Sequence edits to a nanobody against the anaerobic benzoate catabolism transcriptional regulator

The target is the anaerobic benzoate catabolism transcriptional regulator from Roseobacteraceae, shown here as a sequence that may be one domain of it: MTSIKRLRKLKGWNQTTLAEASGLEQSTISKIERGWDGATIRSLSYIAEALEVPLYQLFVDDKELAELRLLEVFRTLPDERKQGWLDMARAVLDQHPPAEE
The binder is a nanobody, numbered like the target by simple position along the chain, and its starting design is: QVQLAESGGGLVQAGGSLRLSCAASGRTDSLTTMGWFRQAPGKERDFVAGIRLGDGNTYYADSVKGRFTITRDNYKNTLYLQMDSLKPEDTAVYYCKGTWFDYVIGTWVSVWGQGTLVTVSS

This is the structural model for those sequences.
């Protein structure tokens, strides 16, 4: 399942609404959501703009999205706050060491 | 850093016309797309019309095609919506929207005007 359908439904939009907001045909939205591999980068960029997400988010699953959101939050923190997060993460790892592979 | 201000709303009889304006100020050279949305009482905000500022390509919701025309005056940084053959169903608050990609935060950003009321009486 593509992230486009999920993101569209989060906005309360049907396929026609997304097509109108992105300047595309509804049939194009339907094909892309079903996994059509002929979509142009231009069309996907219009969809990303209409949904107000970065283009890469159209291609990531929910697990990858959660990891990317955590990185986004970290990158926006002031340097002192970043160090606080890193100190907390080290403390967690010291208490719960990762399993060796 | 971009501000939008709509004007031109009012009361009009069905079959009439109105022209909405949206004055953009601030760092308007970063805008990629501008458009109009509308919100009727008790409904969600719906897309009406858009224009891509790079190539001037326009696109419309099916419900307004052939009746509404979006244009932009590049020198005045003003977006227009010419609304002809108005129907009572067009009654809504009309919002101007601008979008750009913000490379610092890595995503699309939008700004909205405060809205202008259009009432179409039967």
């Amino acid at each position: 399942m593509t992230s486009i359908k999920r993101l569209r439904k989060l906005k309360g939009w049907n396929q026609t609404t997304l097509a109108e907001a992105s300047g595309l045909e509804q049939s194009t939205i339907s094909k892309i959501e079903r996994g059509w591999d002929g979509a142009t980068i231009r069309s996907l960029s219009y969809i990303a703009e209409a949904l107000e997400v970065p283009l890469y988010q159209l291609f990531v699953d929910d697990k990858e999205l959660a990891e990317l959101r955590l990185l986004e939050v970290f990158r926006t923190l002031p340097d002192e706050r970043k160090q606080g997060w890193l100190d907390m993460a080290r403390a967690v790892l010291d208490q719960h060491p990762p399993a060796e592979e | 850093q971009v501000q939008l201000a709509e004007s031109g709303g009012g009361l009009v009889q069905a079959g009439g016309s109105l022209r909405l304006s949206c004055a953009a100020s601030g760092r308007t050279d970063s805008l990629t797309t501008m458009g109009w949305f509308r919100q009727a009482p008790g409904k969600e905000r719906d897309f009406v019309a858009g224009i891509r500022l790079g190539d001037g390509n326009t696109y419309y919701a099916d419900s307004v095609k052939g009746r509404f025309t979006i244009t932009r005056d590049n020198y005045k940084n003003t977006l227009y919506l010419q609304m002809d053959s108005l129907k009572p169903e067009d009654t809504a608050v009309y919002y101007c929207k601008g979008t750009w990609f913000d490379y610092v935060i890595g995503t699309w950003v939008s700004v909205w005007g405060q809205g202008t009321l259009v009432t179409v009486s039967s």
Both the structures and the effects on binding described here are computed from modelled interfaces; none has been measured.

The first mutant carries Asp55Leu, in the second binding loop (CDR2) of the nanobody. In the starting design, which is the first working design, Asp55 forms a salt bridge with Arg42 on a target helix. The edit brings a large predicted loss, and Asp55 stays. The model gives no trustworthy placement for Leu55. The likely reason is charge: leucine has none to offer the arginine.

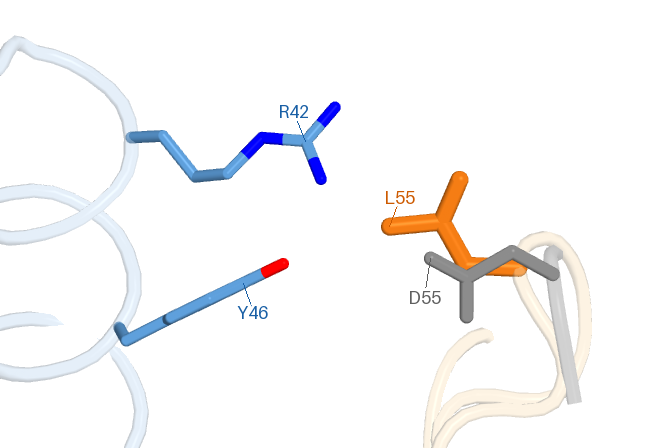
Close-up of Asp55Leu laid onto the earlier design's pose, with the old side chain in gray, the new one in orange and target residues Arg42 and Tyr46 in blue. Dashes in these pictures mark polar contacts in a single prediction; the text follows the consensus of the predictions, so the two can differ.

The next mutant is Thr33Leu/Ser110Thr. Thr33, in the first loop (CDR1), hydrogen-bonds to the target's Glu49, and Ser110, in the third loop (CDR3), hydrogen-bonds to Glu52. Together the edits are predicted to be very harmful, so the working design is unchanged. Neither new residue is placed with confidence. Leucine's side chain cannot hydrogen-bond, whereas threonine keeps a hydroxyl, which may point to position 33, but this mutant cannot separate the two edits.

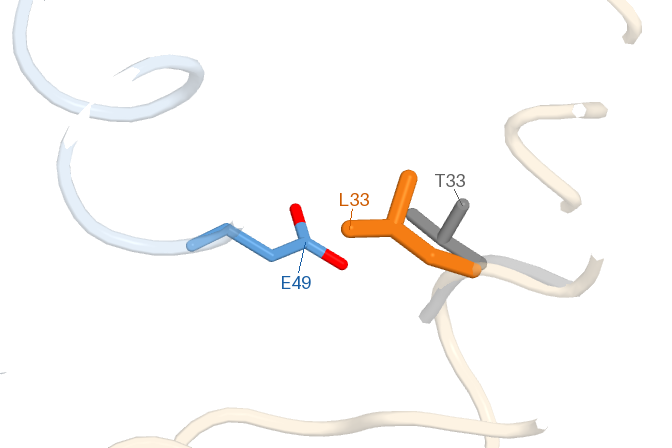
Close-up of Thr33Leu laid onto the earlier design's pose, with target residue Glu49.

Thr107Arg alters a CDR3 residue that packs against Pro54 in a target loop. A predicted loss follows, plain but not among the largest, and Thr107 is kept. Arg107 makes no lasting contact with the target in the model. A long, charged side chain is probably a poor substitute for a small one resting against proline.

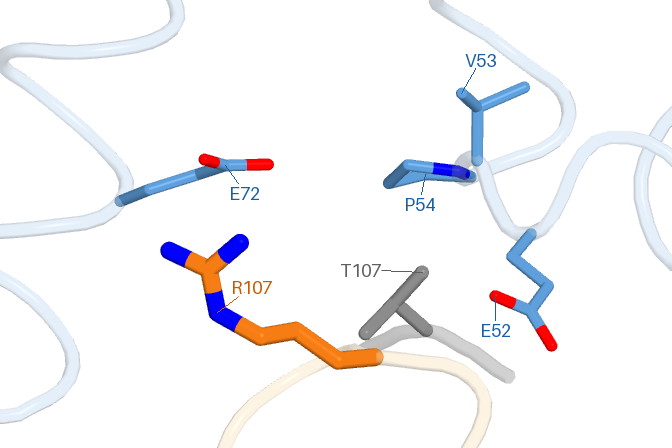
Close-up of Thr107Arg, with target residues Glu52, Val53, Pro54 and Glu72.

Thr107Asp changes the same residue, again starting from threonine packed on Pro54. This time the predicted loss is large, and the working design stands. Where Asp107 would sit is uncertain. Its negative charge would lie in a neighborhood that includes the target's Glu52, so repulsion is a reasonable suspicion.

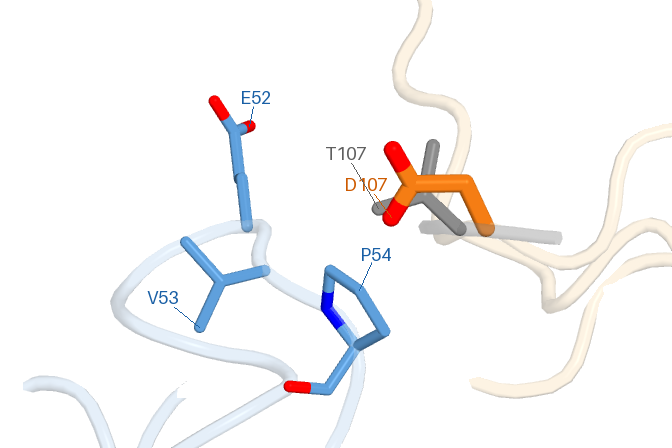
Close-up of Thr107Asp laid onto the earlier design's pose, with target residues Glu52, Val53 and Pro54.

Thr32Lys/Tyr59Ser pairs an edit in CDR1 with one in CDR2. Thr32 only grazes Glu49, while Tyr59 packs on Ser22 and Gly23, where a target helix runs into a loop. The mutant is predicted to be far weaker than the working design and is not carried forward. The model is unsure of both new residues. Serine is much smaller than tyrosine and would leave most of that packing surface empty, though the lysine may share the blame.

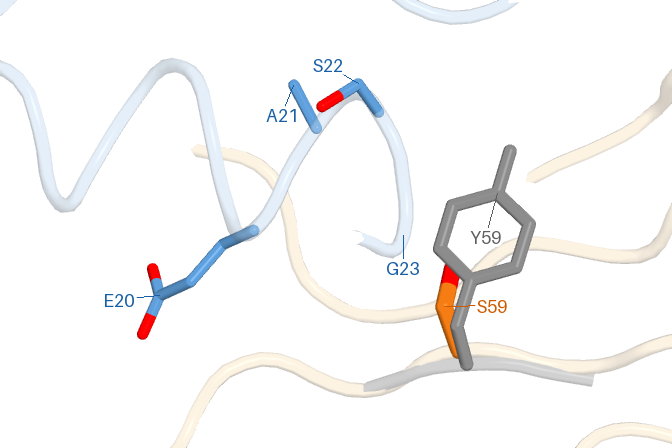
Close-up of Tyr59Ser laid onto the earlier design's pose, with target residues Glu20, Ala21, Ser22 and Gly23.

Ser110Lys returns to the CDR3 serine that hydrogen-bonds to Glu52. The edit is predicted to be harmless, with no clear change either way, and the working design keeps its serine. In the model Lys110 packs on Glu52 and forms a salt bridge with it, and the binder's Trp108 also comes to pack on Val53. The added contacts bring no predicted benefit, perhaps because Lys97 of the binder already pairs with Glu52.

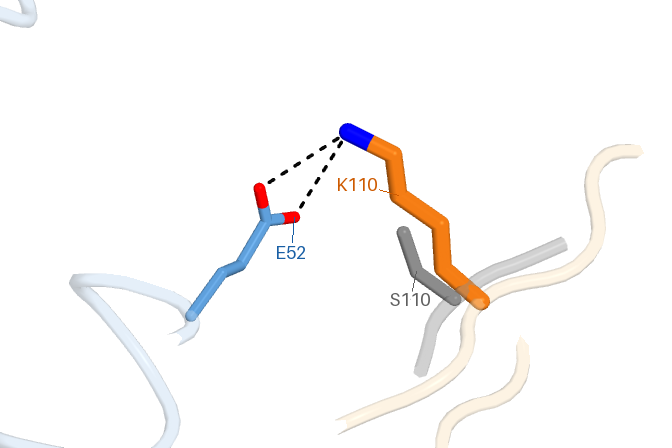
Close-up of Ser110Lys, with target residue Glu52.

Tyr59Met/Thr107Met puts methionine at two positions at once: Tyr59, packed on Ser22 and Gly23, and Thr107, packed on Pro54. The result is a large predicted loss, and both original residues remain. Neither methionine has a dependable position in the model. Methionine is greasy but lacks the aromatic ring of tyrosine and the polar group of threonine; which absence matters more is left open.

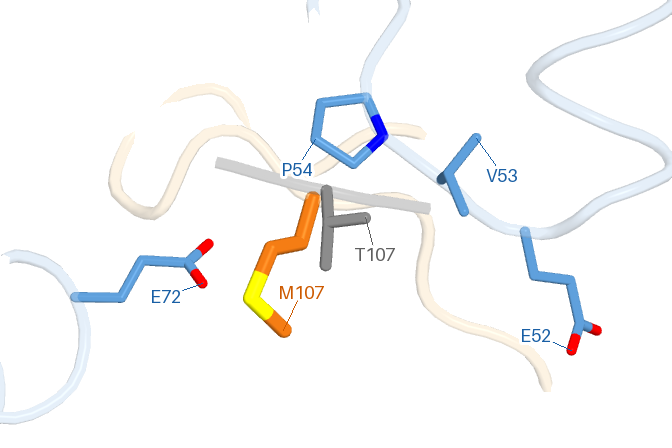
Close-up of Thr107Met laid onto the earlier design's pose, with target residues Glu52, Val53, Pro54 and Glu72.

Lys97Val affects the base of CDR3, where Lys97 forms a salt bridge with the target's Glu52. Predicted binding falls sharply, and the lysine is retained. Val97 has no reliable modelled contacts. Valine is uncharged, so the glutamate probably loses its partner, and the serine at 110 does not appear to make up for it.

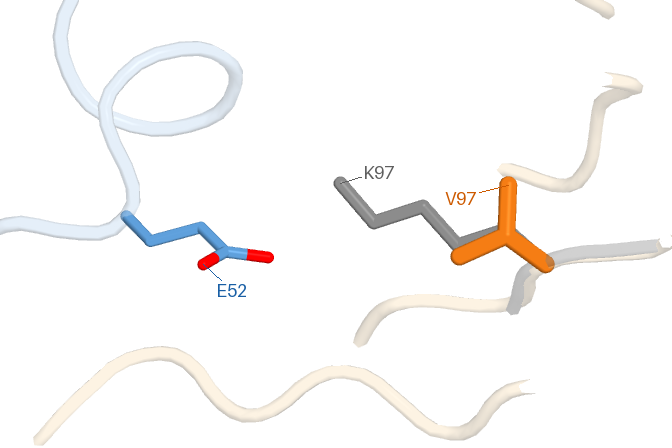
Close-up of Lys97Val laid onto the earlier design's pose, with target residue Glu52.

In Tyr59Met/Gly106Ser, the CDR2 tyrosine that packs on Ser22 and Gly23 changes along with Gly106, a CDR3 residue that just brushes Pro54. The pair is predicted to be strongly harmful, and the working design goes on as before. Both replacements are left without a confident position. The missing aromatic ring at 59 is again a plausible cause, but the serine at 106 cannot be cleared.

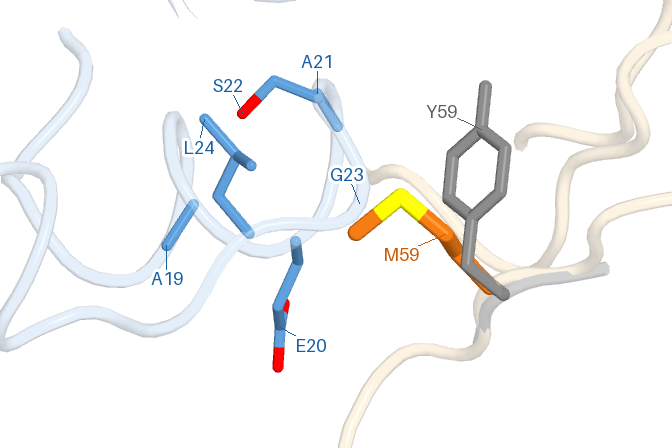
Close-up of Tyr59Met laid onto the earlier design's pose, with target residues Ala19, Glu20, Ala21, Ser22, Gly23 and Leu24.

Trp108Arg concerns a CDR3 tryptophan that packs on Glu49 and Glu52, two acidic residues of the target. A large predicted loss results, and Trp108 stays in the working design. The model cannot place Arg108 convincingly. Arginine's positive charge might seem suited to two glutamates, so the loss suggests that the broad aromatic surface counts for more here.

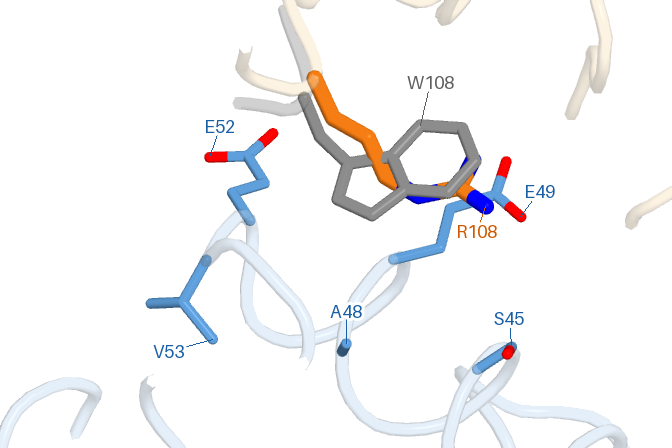
Close-up of Trp108Arg laid onto the earlier design's pose, with target residues Ser45, Ala48, Glu49, Glu52 and Val53.

Thr33Ile tests position 33 by itself; the threonine there hydrogen-bonds to Glu49. The edit is predicted to be severely harmful, and threonine remains. No firm position emerges for Ile33. Isoleucine is similar in shape to threonine but has no hydroxyl, so the lost hydrogen bond to the glutamate is the likeliest explanation.

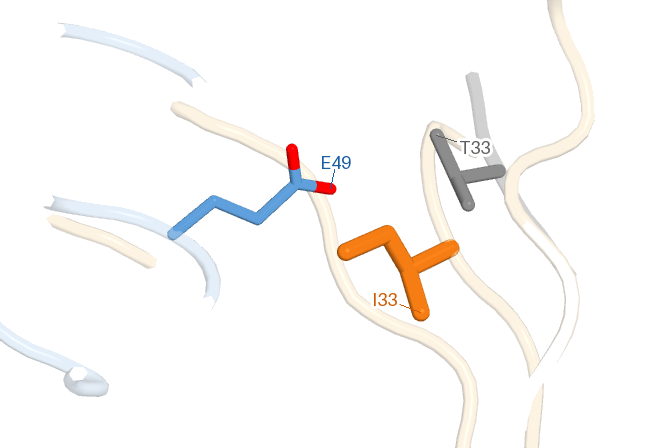
Close-up of Thr33Ile, with target residue Glu49.

Thr32Tyr/Ser110Gly joins a CDR1 edit to a CDR3 edit. Thr32 lies at the edge of Glu49 with little contact, and Ser110 hydrogen-bonds to Glu52. Another large predicted loss follows, and neither edit is kept. The modelled positions of Tyr32 and Gly110 are too uncertain to interpret. Tyrosine may be too bulky for its site, or the missing serine side chain may matter; the contacts do not decide.

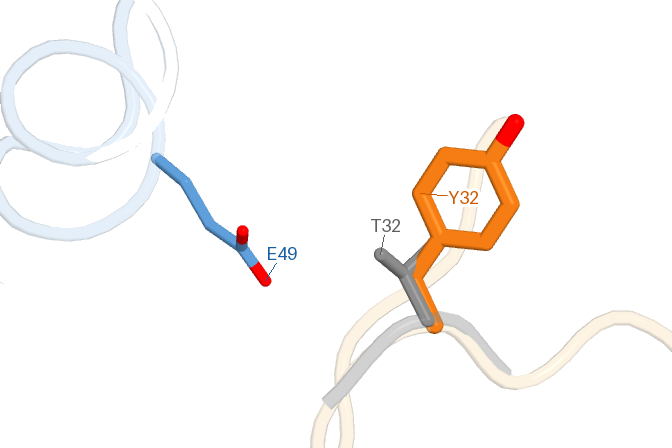
Close-up of Thr32Tyr laid onto the earlier design's pose, with target residue Glu49.

Thr33Leu/Trp108His changes the threonine that hydrogen-bonds to Glu49 and the tryptophan that packs on Glu49 and Glu52. The mutant is predicted to bind much less well, so the working design is still the starting one. Neither Leu33 nor His108 is confidently positioned. The leucine removes a hydrogen-bonding group, as isoleucine does, and may account for much of the loss; the effect of histidine alone is unknown.

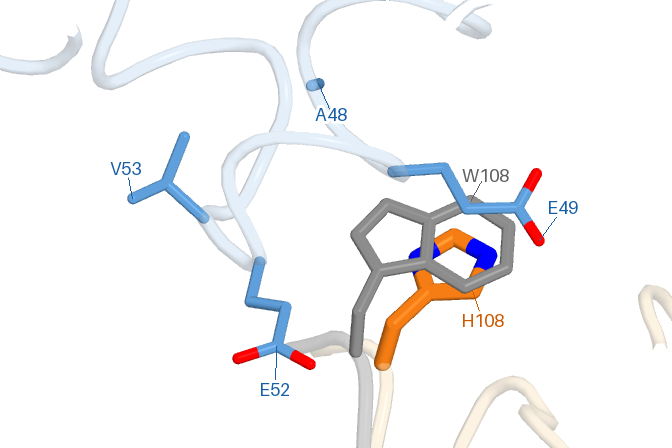
Close-up of Trp108His laid onto the earlier design's pose, with target residues Ala48, Glu49, Glu52 and Val53.

Tyr59His/Gly106Leu alters the tyrosine packed on Ser22 and Gly23 together with the glycine that skims Pro54. The outcome is a large predicted loss, and the pair is dropped. The model settles on no clear contacts for either residue. Histidine is aromatic but smaller than tyrosine, so it may cover too little of the target, though leucine at 106 could contribute as well.

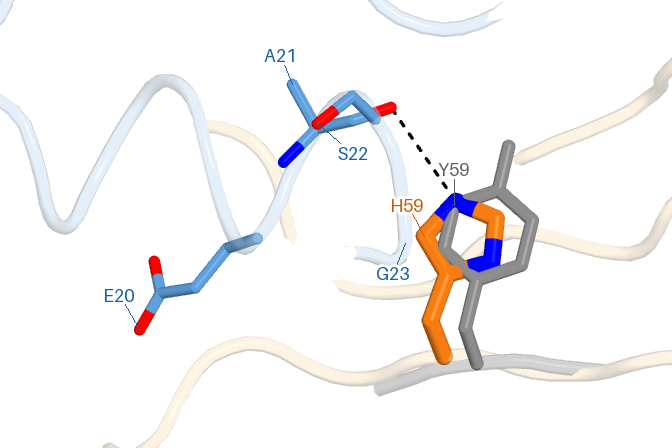
Close-up of Tyr59His, with target residues Glu20, Ala21, Ser22 and Gly23.

Gly106Tyr/Trp108Tyr places two tyrosines in CDR3. Gly106 has only marginal contact with Pro54, and Trp108 packs on Glu49 and Glu52. The mutant shows a predicted gain and becomes the new working design, carrying both edits forward. Tyr106 now packs on Pro54 and Tyr56, and Tyr108 packs on Ala48, Glu49 and Glu52. Nearby, Thr32 gains a hydrogen bond to Glu49, while Thr107 exchanges its packing on Pro54 for a hydrogen bond to the backbone of Glu52. The new aromatic ring at 106 probably helps by covering target surface that glycine leaves bare, but the two edits are not separated.

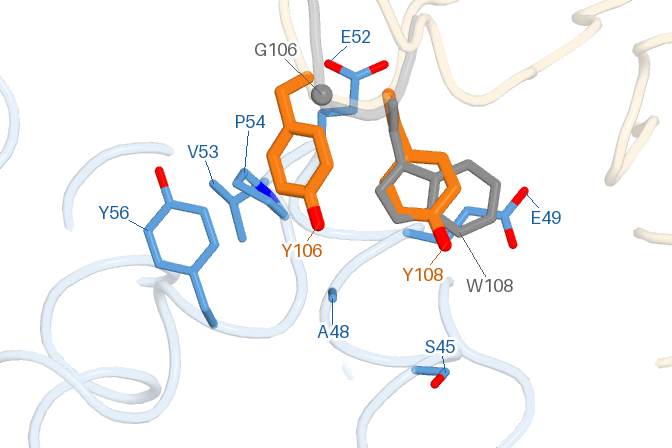
Close-up of Gly106Tyr and Trp108Tyr, with target residues Ser45, Ala48, Glu49, Glu52, Val53, Pro54 and Tyr56.

Ser110Gly is now made on its own in this new working design, where Ser110 still hydrogen-bonds to Glu52. The edit is predicted to be harmless, with no meaningful difference, and serine is kept. Gly110 hydrogen-bonds to Glu52 through its own backbone. Around it, Thr107 packs on Pro54 again but gives up its bond to the backbone of Glu52, and Tyr106 no longer packs on Pro54. The link to Glu52 persists without a side chain, which may be why so little changes.

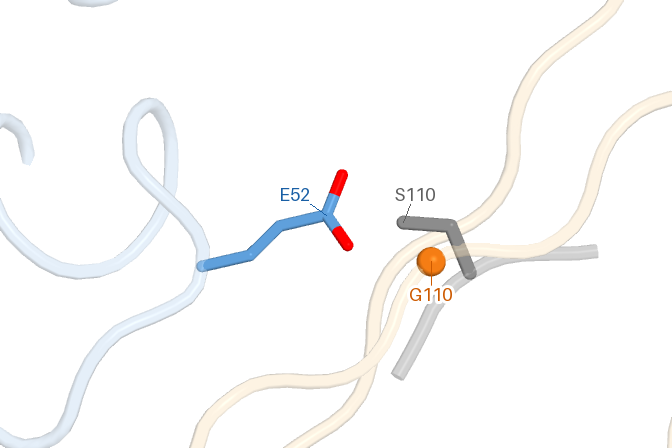
Close-up of Ser110Gly, with target residue Glu52.

Thr107Asn comes back to position 107, where the threonine side chain of the working design hydrogen-bonds to the backbone of Glu52. A further predicted gain follows, and Asn107 enters the working design. Its side chain keeps that hydrogen bond and also packs on Val53 and Pro54. Asparagine is polar, uncharged and slightly larger than threonine, so it can plausibly fill both roles.

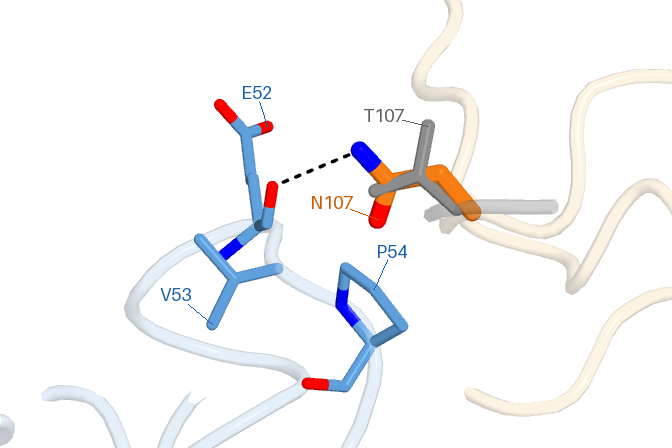
Close-up of Thr107Asn, with target residues Glu52, Val53 and Pro54.

With no further edits, the best design is the one carrying Gly106Tyr, Trp108Tyr and Thr107Asn. Its predicted gain over the starting design is large, although the model is only moderately confident in the interface. Its sequence is: QVQLAESGGGLVQAGGSLRLSCAASGRTDSLTTMGWFRQAPGKERDFVAGIRLGDGNTYYADSVKGRFTITRDNYKNTLYLQMDSLKPEDTAVYYCKGTWFDYVIYNYVSVWGQGTLVTVSS

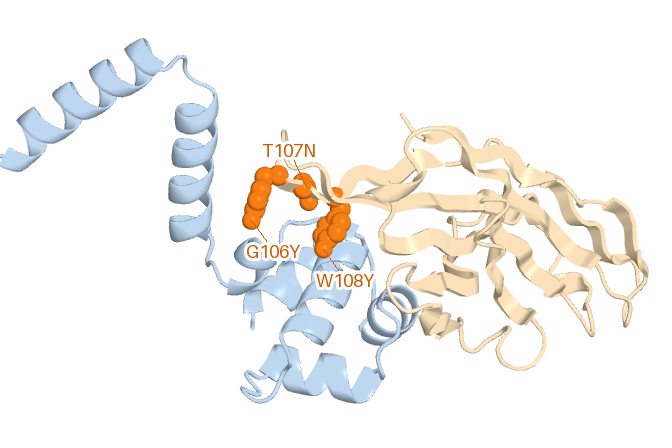
The whole final complex, with the target in pale blue, the binder in pale orange and the side chains that differ from the start as orange spheres.

Taken together, the predictions favor a binder that meets this target's acidic helix and neighboring loop with matched polar contacts and aromatic cover. On the binder, Thr33 should keep a small side chain able to hydrogen-bond to Glu49: isoleucine alone is predicted to be very harmful, and both mutants with leucine there also fare badly. Lys97 should stay positively charged opposite Glu52, since valine is costly. Asp55 is best left acidic near Arg42, although their salt bridge is not among the contacts modelled in the final design.

Position 108 calls for an aromatic side chain. Tryptophan serves in the starting design and tyrosine in the final one, arginine is predicted to be harmful, and histidine remains unresolved because it was tried only alongside Thr33Leu. Tyrosine at 106 appears useful against Pro54 and Tyr56, but its share of the gain cannot be split from that of Tyr108. Serine and leucine at 106 appear only in poor mutants that also change Tyr59. That tyrosine, packed on Ser22 and Gly23, is best kept: serine, methionine and histidine all accompany large predicted losses, though never alone.

Position 107 favors a modest, polar, uncharged side chain. Asparagine does best, while arginine and aspartate are both predicted to be harmful; methionine was seen only in a harmful pair. Position 110 is tolerant, as lysine and glycine each make no clear difference alone, so it offers little to gain. Thr32 is safest unchanged, because lysine and tyrosine there occur only in harmful pairs. Above all, the predictions advise against removing the groups that answer Glu49 and Glu52, adding negative charge beside them, or giving up aromatic cover for charge alone.